Q: The target is a thermonuclease family protein from the Rhizobium/Agrobacterium group: MTAFAVISLIVNSTAAHTTKVKPSQIIRNCETGNRTTCVVHGDTIWLDGHKIRIADIDTPDVRRPKCASELSLGIKATGRLMELINDGPFELQAWSGREKDRYGRNLRVLVRDGRRLGDILVSEGFARTWSGTREPWC

The starting minibinder has 65 residues: QFNLTDEEIFYKEAKFFISRPPGVKNAGKNAKIYLEEFIKKYPNSKYIKELKELYEKKKKEYEKQ

Structure prediction before any mutation:
Amino acid sequence: MTAFAVISLIVNSTAAHTTKVKPSQIIRNCETGNRTTCVVHGDTIWLDGHKIRIADIDTPDVRRPKCASELSLGIKATGRLMELINDGPFELQAWSGREKDRYGRNLRVLVRDGRRLGDILVSEGFARTWSGTREPWC
Amino acid sequence: QFNLTDEEIFYKEAKFFISRPPGVKNAGKNAKIYLEEFIKKYPNSKYIKELKELYEKKKKEYEKQ
Repeated sequence: MTAFAVISLIVNSTAAHTTKVKPSQIIRNCETGNRTTCVVHGDTIWLDGHKIRIADIDTPDVRRPKCASELSLGIKATGRLMELINDGPFELQAWSGREKDRYGRNLRVLVRDGRRLGDILVSEGFARTWSGTREPWC
Repeated sequence: QFNLTDEEIFYKEAKFFISRPPGVKNAGKNAKIYLEEFIKKYPNSKYIKELKELYEKKKKEYEKQ
């Protein structure tokens, strides 16, 4: 709904720049009953029916891992992301000029108190800073 | 390639939460939630006995802080 829109892109900027997320209930993995708001992987979540790629990081795969260590680390990354997002309110911020990836996922950065949650995952060894391409975990 | 079932993945996730040390924020609360949700989802799972035993061991640690 940006059709009037060059000037109204500036007016519509609150939705595009920062969205505040206050979980009213614990956000769980997508194996639970709530599939509209849930965690898919350490770098992918659903929020209110919108699939979000956490664009500043990459995490190991849990569905089709290439090796046992990728699976193990991917489980930990997923669990740690769930802890971080449930720890309190956070913000969704736009990623670098692109709204969606080629799969239709919303590209966002998760921020709390001025710090990217993805940076926490990287510092703890559960994620890598996104380099522009997915690198192997094994 | 690995092709784990949804049950096996959820078991590993539940085990992660049940295994968190007591100093982690909400460790005891999350351990209880993920045990209960695993049992609700997979009430006949072969993993329930292991997860319950782990939870009871860790619950004592959470109560001691």

Where do they meet?

A: The binder's first helix lies against a target helix, from Leu71 to Glu83. Its N-terminal tail meets the target around Pro65, and its second helix reaches the target's Arg28 and Glu31. All structures and binding outcomes here are computed predictions, not measurements.

Q: What happens with binder phenylalanine 17 to asparagine and valine 24 to histidine?

A: The modelled interface deteriorates sharply, so the starting design stays. Phe17 covers target Gly79, Met82 and Glu83, whereas asparagine only grazes Gly79. His24 reaches target Glu83 and Asp87, and the binder shifts. Losing the ring is a plausible cause, though the replacements come together.

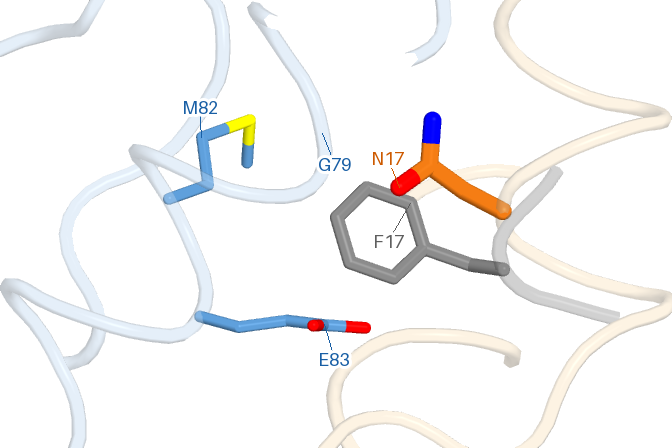
Phenylalanine 17 to asparagine near Gly79, Met82 and Glu83, with the old side chain gray, the new one orange and target residues blue. Each close-up shows one of several predicted models, with close polar atoms joined by dashes; only those that persist from model to model count as bonds in the text.

Q: And phenylalanine 16 to tryptophan with isoleucine 33 to tyrosine?

A: The modelled interface improves, making this mutant the best design so far. Trp16 keeps the contacts with target Lys76 and Gly79 and extends to Arg80 and Glu83; glycine, lacking a side chain, probably leaves room for the broad ring. Tyr33 rests against target Arg28 and hydrogen-bonds to Thr32, where isoleucine made little contact. Either replacement could be responsible.

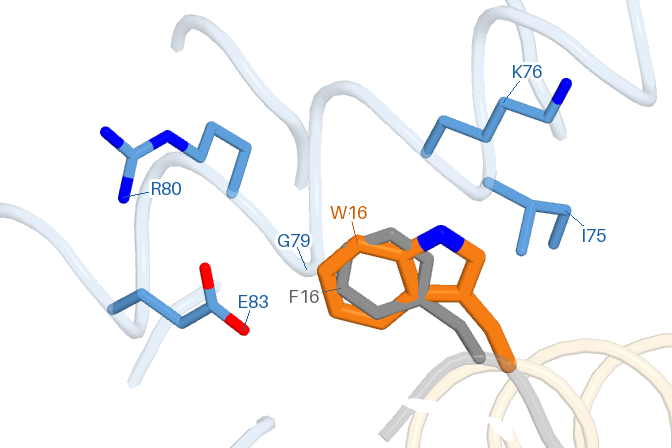
Phenylalanine 16 to tryptophan, with target Lys76, Gly79, Arg80 and Glu83.

Q: From there, what about tryptophan 16 to leucine and phenylalanine 38 to isoleucine?

A: This pair makes the modelled interface deteriorate badly and is dropped. Leucine merely brushes target Ile75, Lys76 and Gly79, giving up Arg80 and Glu83. Neither side chain at binder position 38 contacts the target consistently, though an effect on the fold is possible.

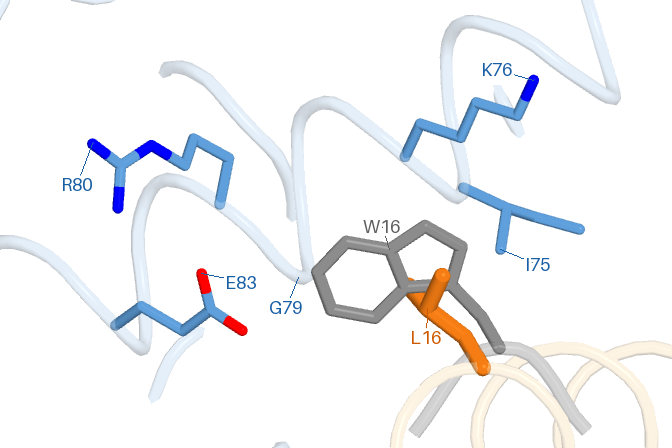
Tryptophan 16 to leucine, beside target Ile75, Lys76 and Gly79.

Q: Phenylalanine 2 to methionine, plus phenylalanine 10 to tryptophan?

A: The modelled interface hardly changes, and neither is kept. Met2 covers the same target residues as phenylalanine, adding a backbone hydrogen bond to Pro65. Trp10 retains target Thr32 and adds Asn29, without evident net benefit.

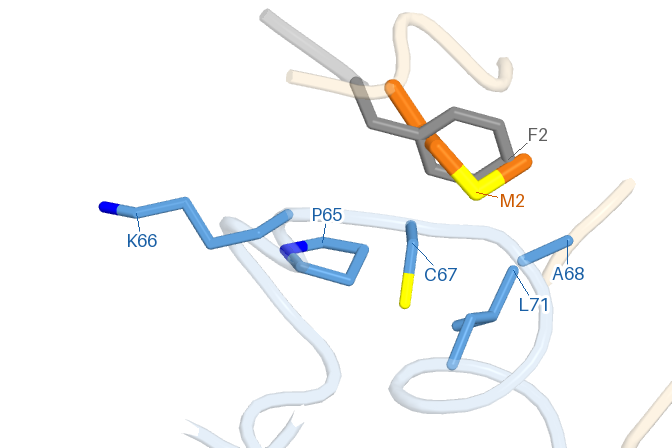
Phenylalanine 2 to methionine, with target Pro65, Cys67, Ala68 and Leu71.

Q: How about glutamate 13 to alanine and glutamate 37 to tyrosine?

A: The modelled interface holds level, so both glutamates stay. Ala13 loses a hydrogen bond to target Asn29 and scarcely reaches Ile75. Tyr37 remains against target Thr32 and hydrogen-bonds to the Glu31 backbone. These effects may cancel, or both may be small.

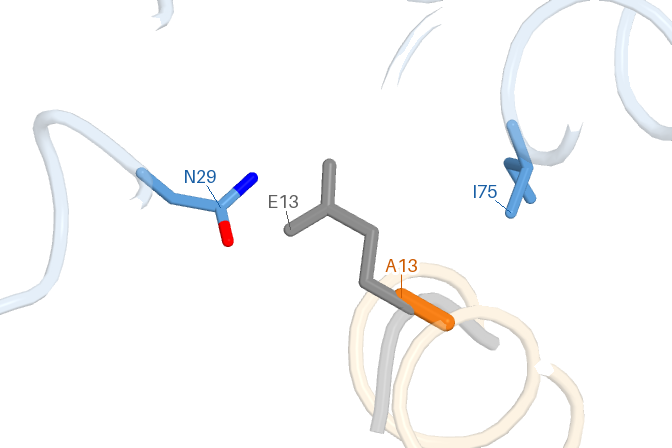
Glutamate 13 to alanine, near target Asn29 and Ile75.

Q: Leucine 4 to valine, together with tyrosine 62 to arginine?

A: Here the modelled interface improves, and both carry forward. Valine touches target Leu71 as leucine did, and binder position 62 has no lasting target contact either way. Elsewhere, binder Glu13 replaces Asp6 in a salt bridge with target Arg63. The contacts offer no clear explanation.

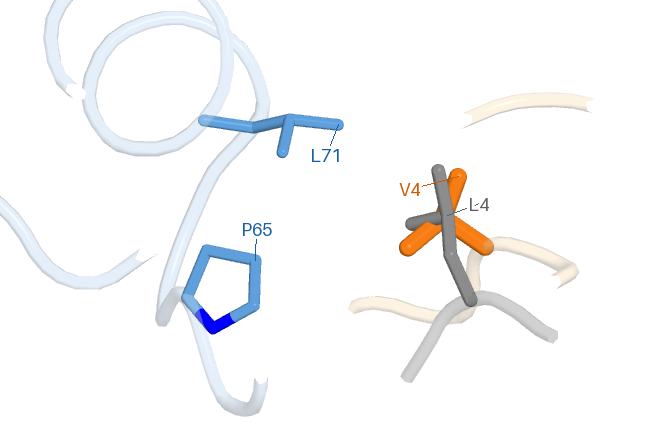
Leucine 4 to valine, beside target Pro65 and Leu71.

Q: What does tyrosine 33 to methionine do alone?

A: It makes the modelled interface deteriorate, so tyrosine stays. Methionine lies against target Ile26 and Arg28 but loses tyrosine's hydrogen bonds to Thr32, suggesting that those bonds matter in this design.

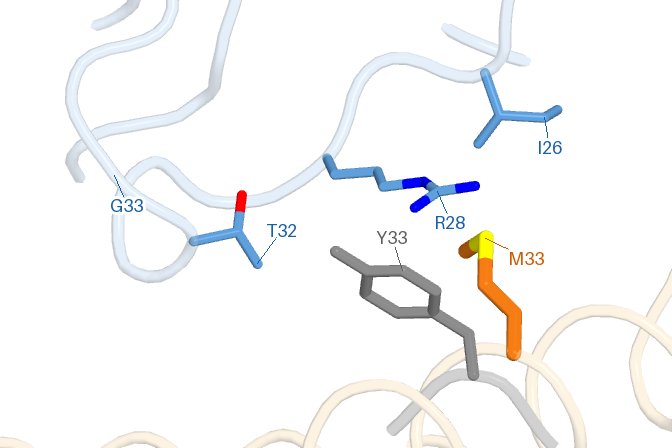
Tyrosine 33 to methionine, with target Ile26, Arg28 and Thr32.

Q: And valine 4 to leucine with lysine 12 to arginine?

A: The modelled interface deteriorates, and both are discarded. Leu4 still meets target Leu71, and Arg12, like lysine, meets Leu71 and Ile75. Binder Glu13 loses its salt bridge to target Arg63. A preference for valine would fit both mutants at position 4, but neither isolates it.

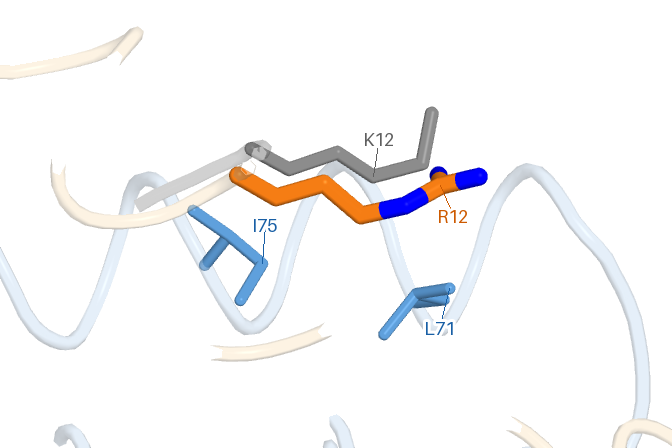
Lysine 12 to arginine, against target Leu71 and Ile75.

Q: Lysine 29 to leucine?

A: That leaves the modelled interface much as it was, and lysine remains. Both side chains rest on target Ile26, so the charge seems unimportant.

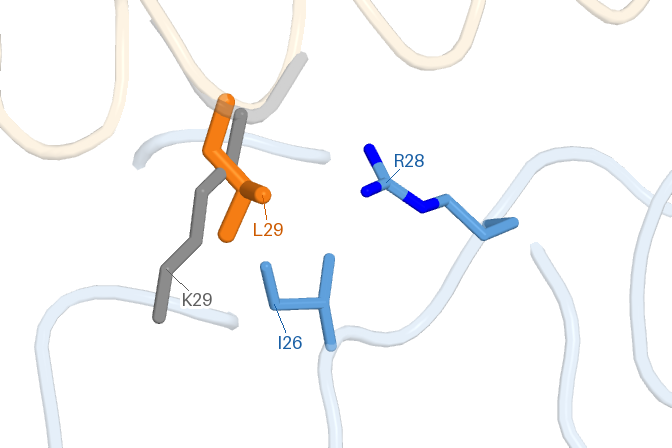
Lysine 29 to leucine, near target Ile26 and Arg28.

Q: What about glutamate 13 to leucine?

A: With this replacement the modelled interface improves, and the mutant becomes the best design so far. Glutamate paired with target Arg63 and touched Ile75; leucine instead settles against Asn29, Thr78 and Met82. Nonpolar bulk probably suits the threonine methyl group and methionine side chain, which alanine did not reach. The binder's tail also rearranges, with Gln1 meeting target Arg64 and Lys66.

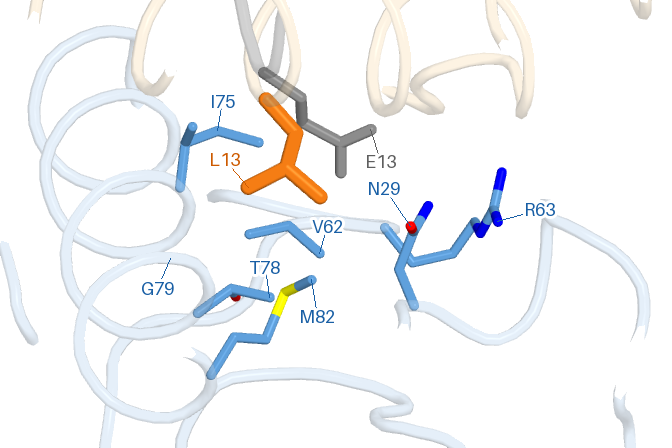
Glutamate 13 to leucine, among target Asn29, Arg63, Thr78 and Met82.

Q: How does valine 24 to histidine fare by itself?

A: The modelled interface is essentially unchanged, so valine stays. Histidine hydrogen-bonds to target Glu83, which valine only skims. This points toward losing binder Phe17 as the earlier problem, although the surrounding design now differs.

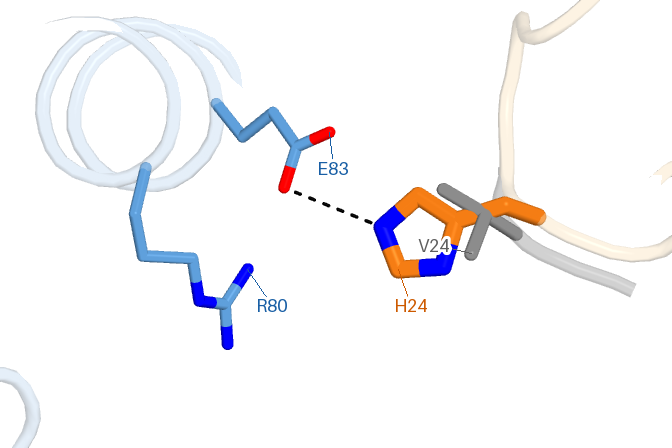
Valine 24 to histidine, beside target Arg80 and Glu83.

Q: Aspartate 6 to glutamine and asparagine 30 to tyrosine?

A: The modelled interface deteriorates, and neither is adopted. Gln6 trades a salt bridge with target Arg63 for a hydrogen bond. Tyr30, unlike the largely unengaged asparagine, hydrogen-bonds to target Asn86 and Asp87. Meanwhile the binder's tail loses contacts with target Arg63 and Arg64, so losses along that loop may outweigh the additions.

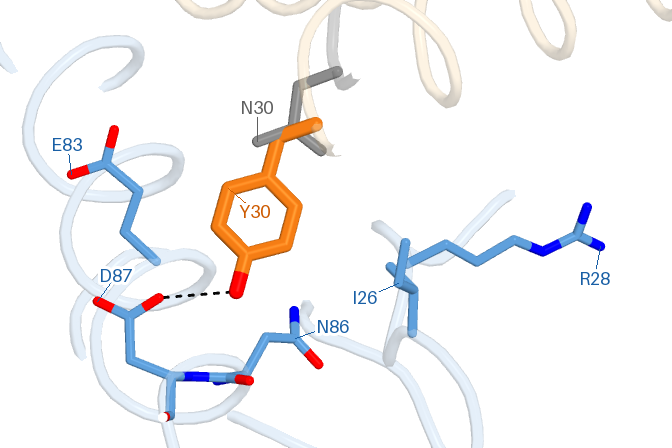
Asparagine 30 to tyrosine, with target Ile26, Glu83, Asn86 and Asp87.

Q: What follows from phenylalanine 10 to leucine and phenylalanine 17 to tyrosine?

A: In this mutant the modelled interface deteriorates, so both phenylalanines remain. Leu10 keeps target Thr32 but loses Glu31. Tyr17 keeps target Gly79 and Met82, adding a hydrogen bond to the Gly79 backbone. Reduced packing or the cost of burying a hydroxyl could explain it.

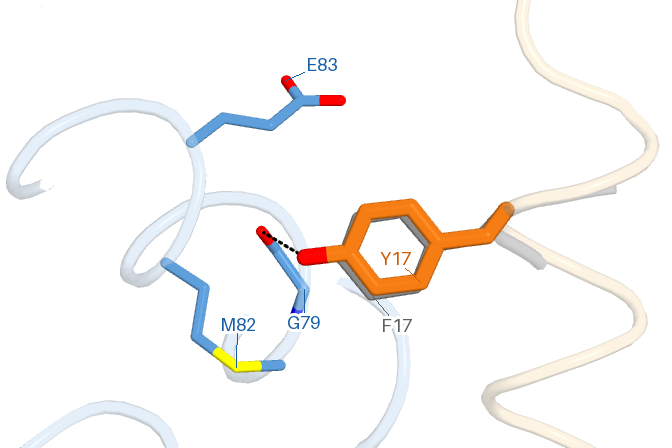
Phenylalanine 17 to tyrosine, near target Gly79, Met82 and Glu83.

Q: Tryptophan 16 to serine, with arginine 20 to asparagine?

A: The modelled interface deteriorates steeply, and the pair is rejected. Serine holds none of tryptophan's contacts along the target helix, and Asn20 loses the salt bridge to target Glu83. Both mutants that shrink binder Trp16 thus fare very poorly, though each carries another replacement.

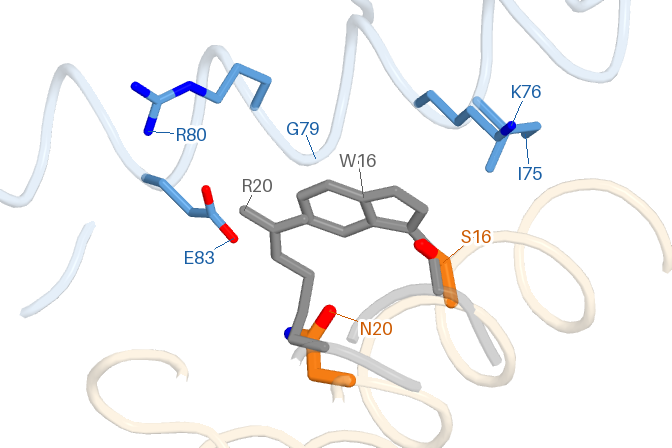
Tryptophan 16 to serine and arginine 20 to asparagine, with target Lys76, Gly79, Arg80 and Glu83.

Q: And lysine 25 to alanine with tyrosine 33 to alanine?

A: Little changes in the modelled interface, and the best design so far stands. Ala25 gives up a salt bridge to target Asp87, and Ala33 hardly reaches target Arg28. In this design binder Tyr33 already lacks its hydrogen bonds to target Thr32, perhaps explaining why alanine is tolerated when methionine earlier was not.

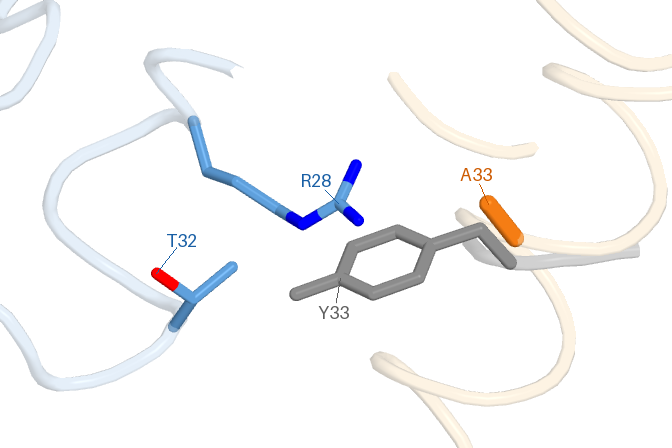
Tyrosine 33 to alanine, beside target Arg28 and Thr32.

Q: Glutamine 1 to valine and asparagine 3 to aspartate?

A: The modelled interface stays about even, and neither carries forward. Val1 retains the contacts with target Arg64 and Lys66. Asp3 loses asparagine's hydrogen bond to target Arg64 and forms no salt bridge, despite its complementary charge.

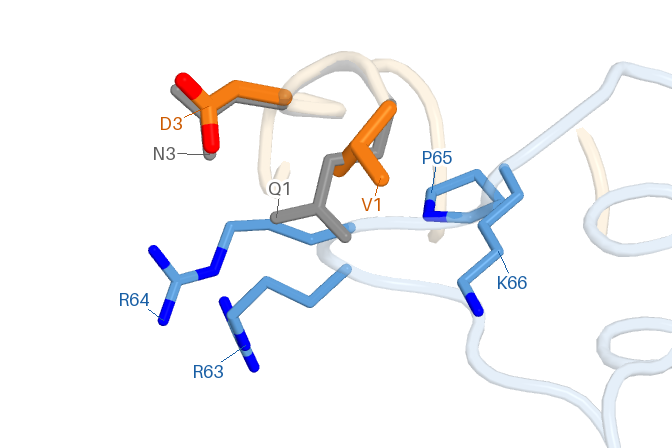
Glutamine 1 to valine and asparagine 3 to aspartate, along target Arg63 to Lys66.

Q: What about valine 4 to isoleucine and isoleucine 9 to phenylalanine?

A: They give a comparable modelled interface and are left out. Ile4 keeps valine's backbone pairing with target Arg63 and adds Val62. Phe9 keeps target Val62 while exchanging Arg63 for Glu31 and Ile75. The extra bulk seems to fit without helping.

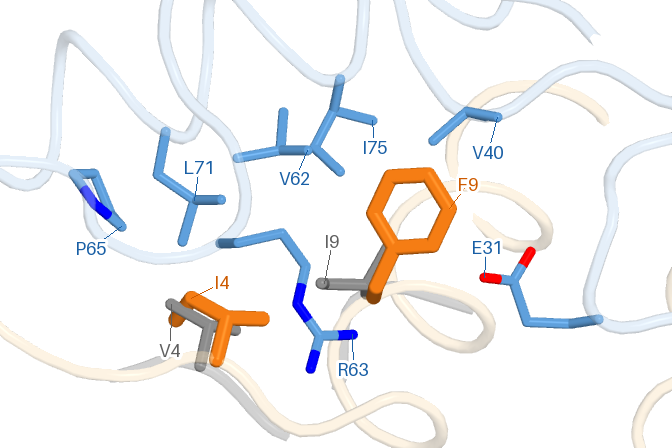
Valine 4 to isoleucine and isoleucine 9 to phenylalanine, with target Val62, Arg63, Leu71 and Ile75.

Q: Isoleucine 9 to threonine, plus tyrosine 33 to lysine?

A: The modelled interface deteriorates, so neither is retained. Threonine only grazes target Val62 and Arg63, where isoleucine sat firmly. Lys33 loses contact with target Arg28, possibly through charge repulsion. Either could account for the decline.

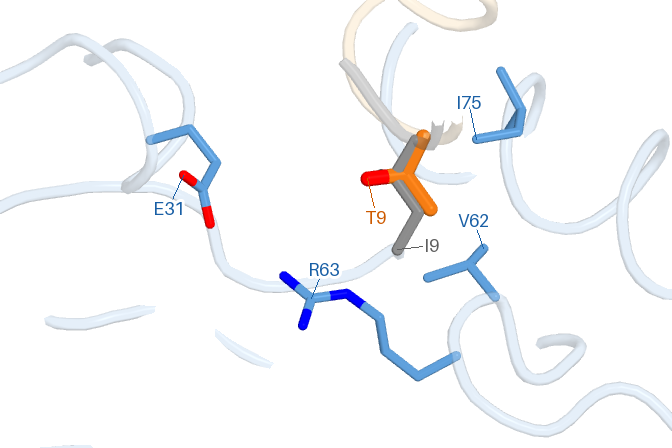
Isoleucine 9 to threonine, near target Val62, Arg63 and Ile75.

Q: Which design is best overall?

A: The one combining leucine 4 to valine, glutamate 13 to leucine, phenylalanine 16 to tryptophan, isoleucine 33 to tyrosine and tyrosine 62 to arginine. Its modelled interface is confidently predicted and improves greatly on the start: QFNVTDEEIFYKLAKWFISRPPGVKNAGKNAKYYLEEFIKKYPNSKYIKELKELYEKKKKEREKQ

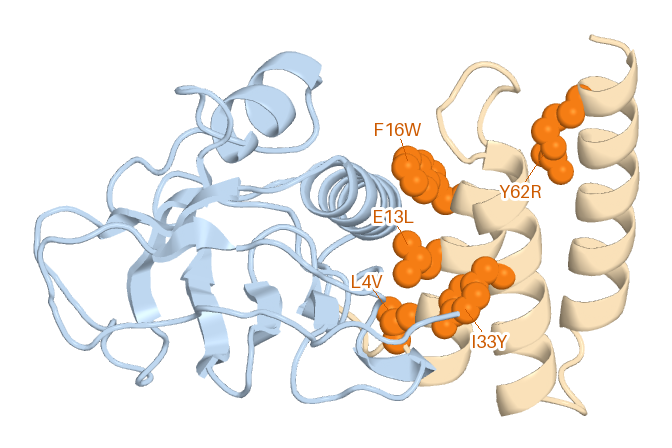
The whole final complex, with the target pale blue, the binder pale orange and side chains that differ from the start as orange spheres.

Q: So what does this target want from a binder?

A: The predictions favor a broad nonpolar face on the binder's first helix: tryptophan at 16 over target Gly79, phenylalanine at 17 beside target Met82, and leucine at 13 against target Thr78 and Met82. Only leucine's benefit is isolated by a single replacement.

With less certainty, they favor keeping binder Phe10, a branched residue such as valine at 4, and a substantial hydrophobic residue at 9. The same goes for the salt bridges from binder Asp6 to target Arg63 and from binder Arg20 to target Glu83. The value of binder Tyr33 appears to depend on its hydrogen bonds to target Thr32.

The predictions argue against shrinking binder positions 16 and 17 or making 9 and 17 more polar. Extra hydrogen bonds around target Glu83 and Asp87 bring no evident predicted gain, so preserving the central packing comes first.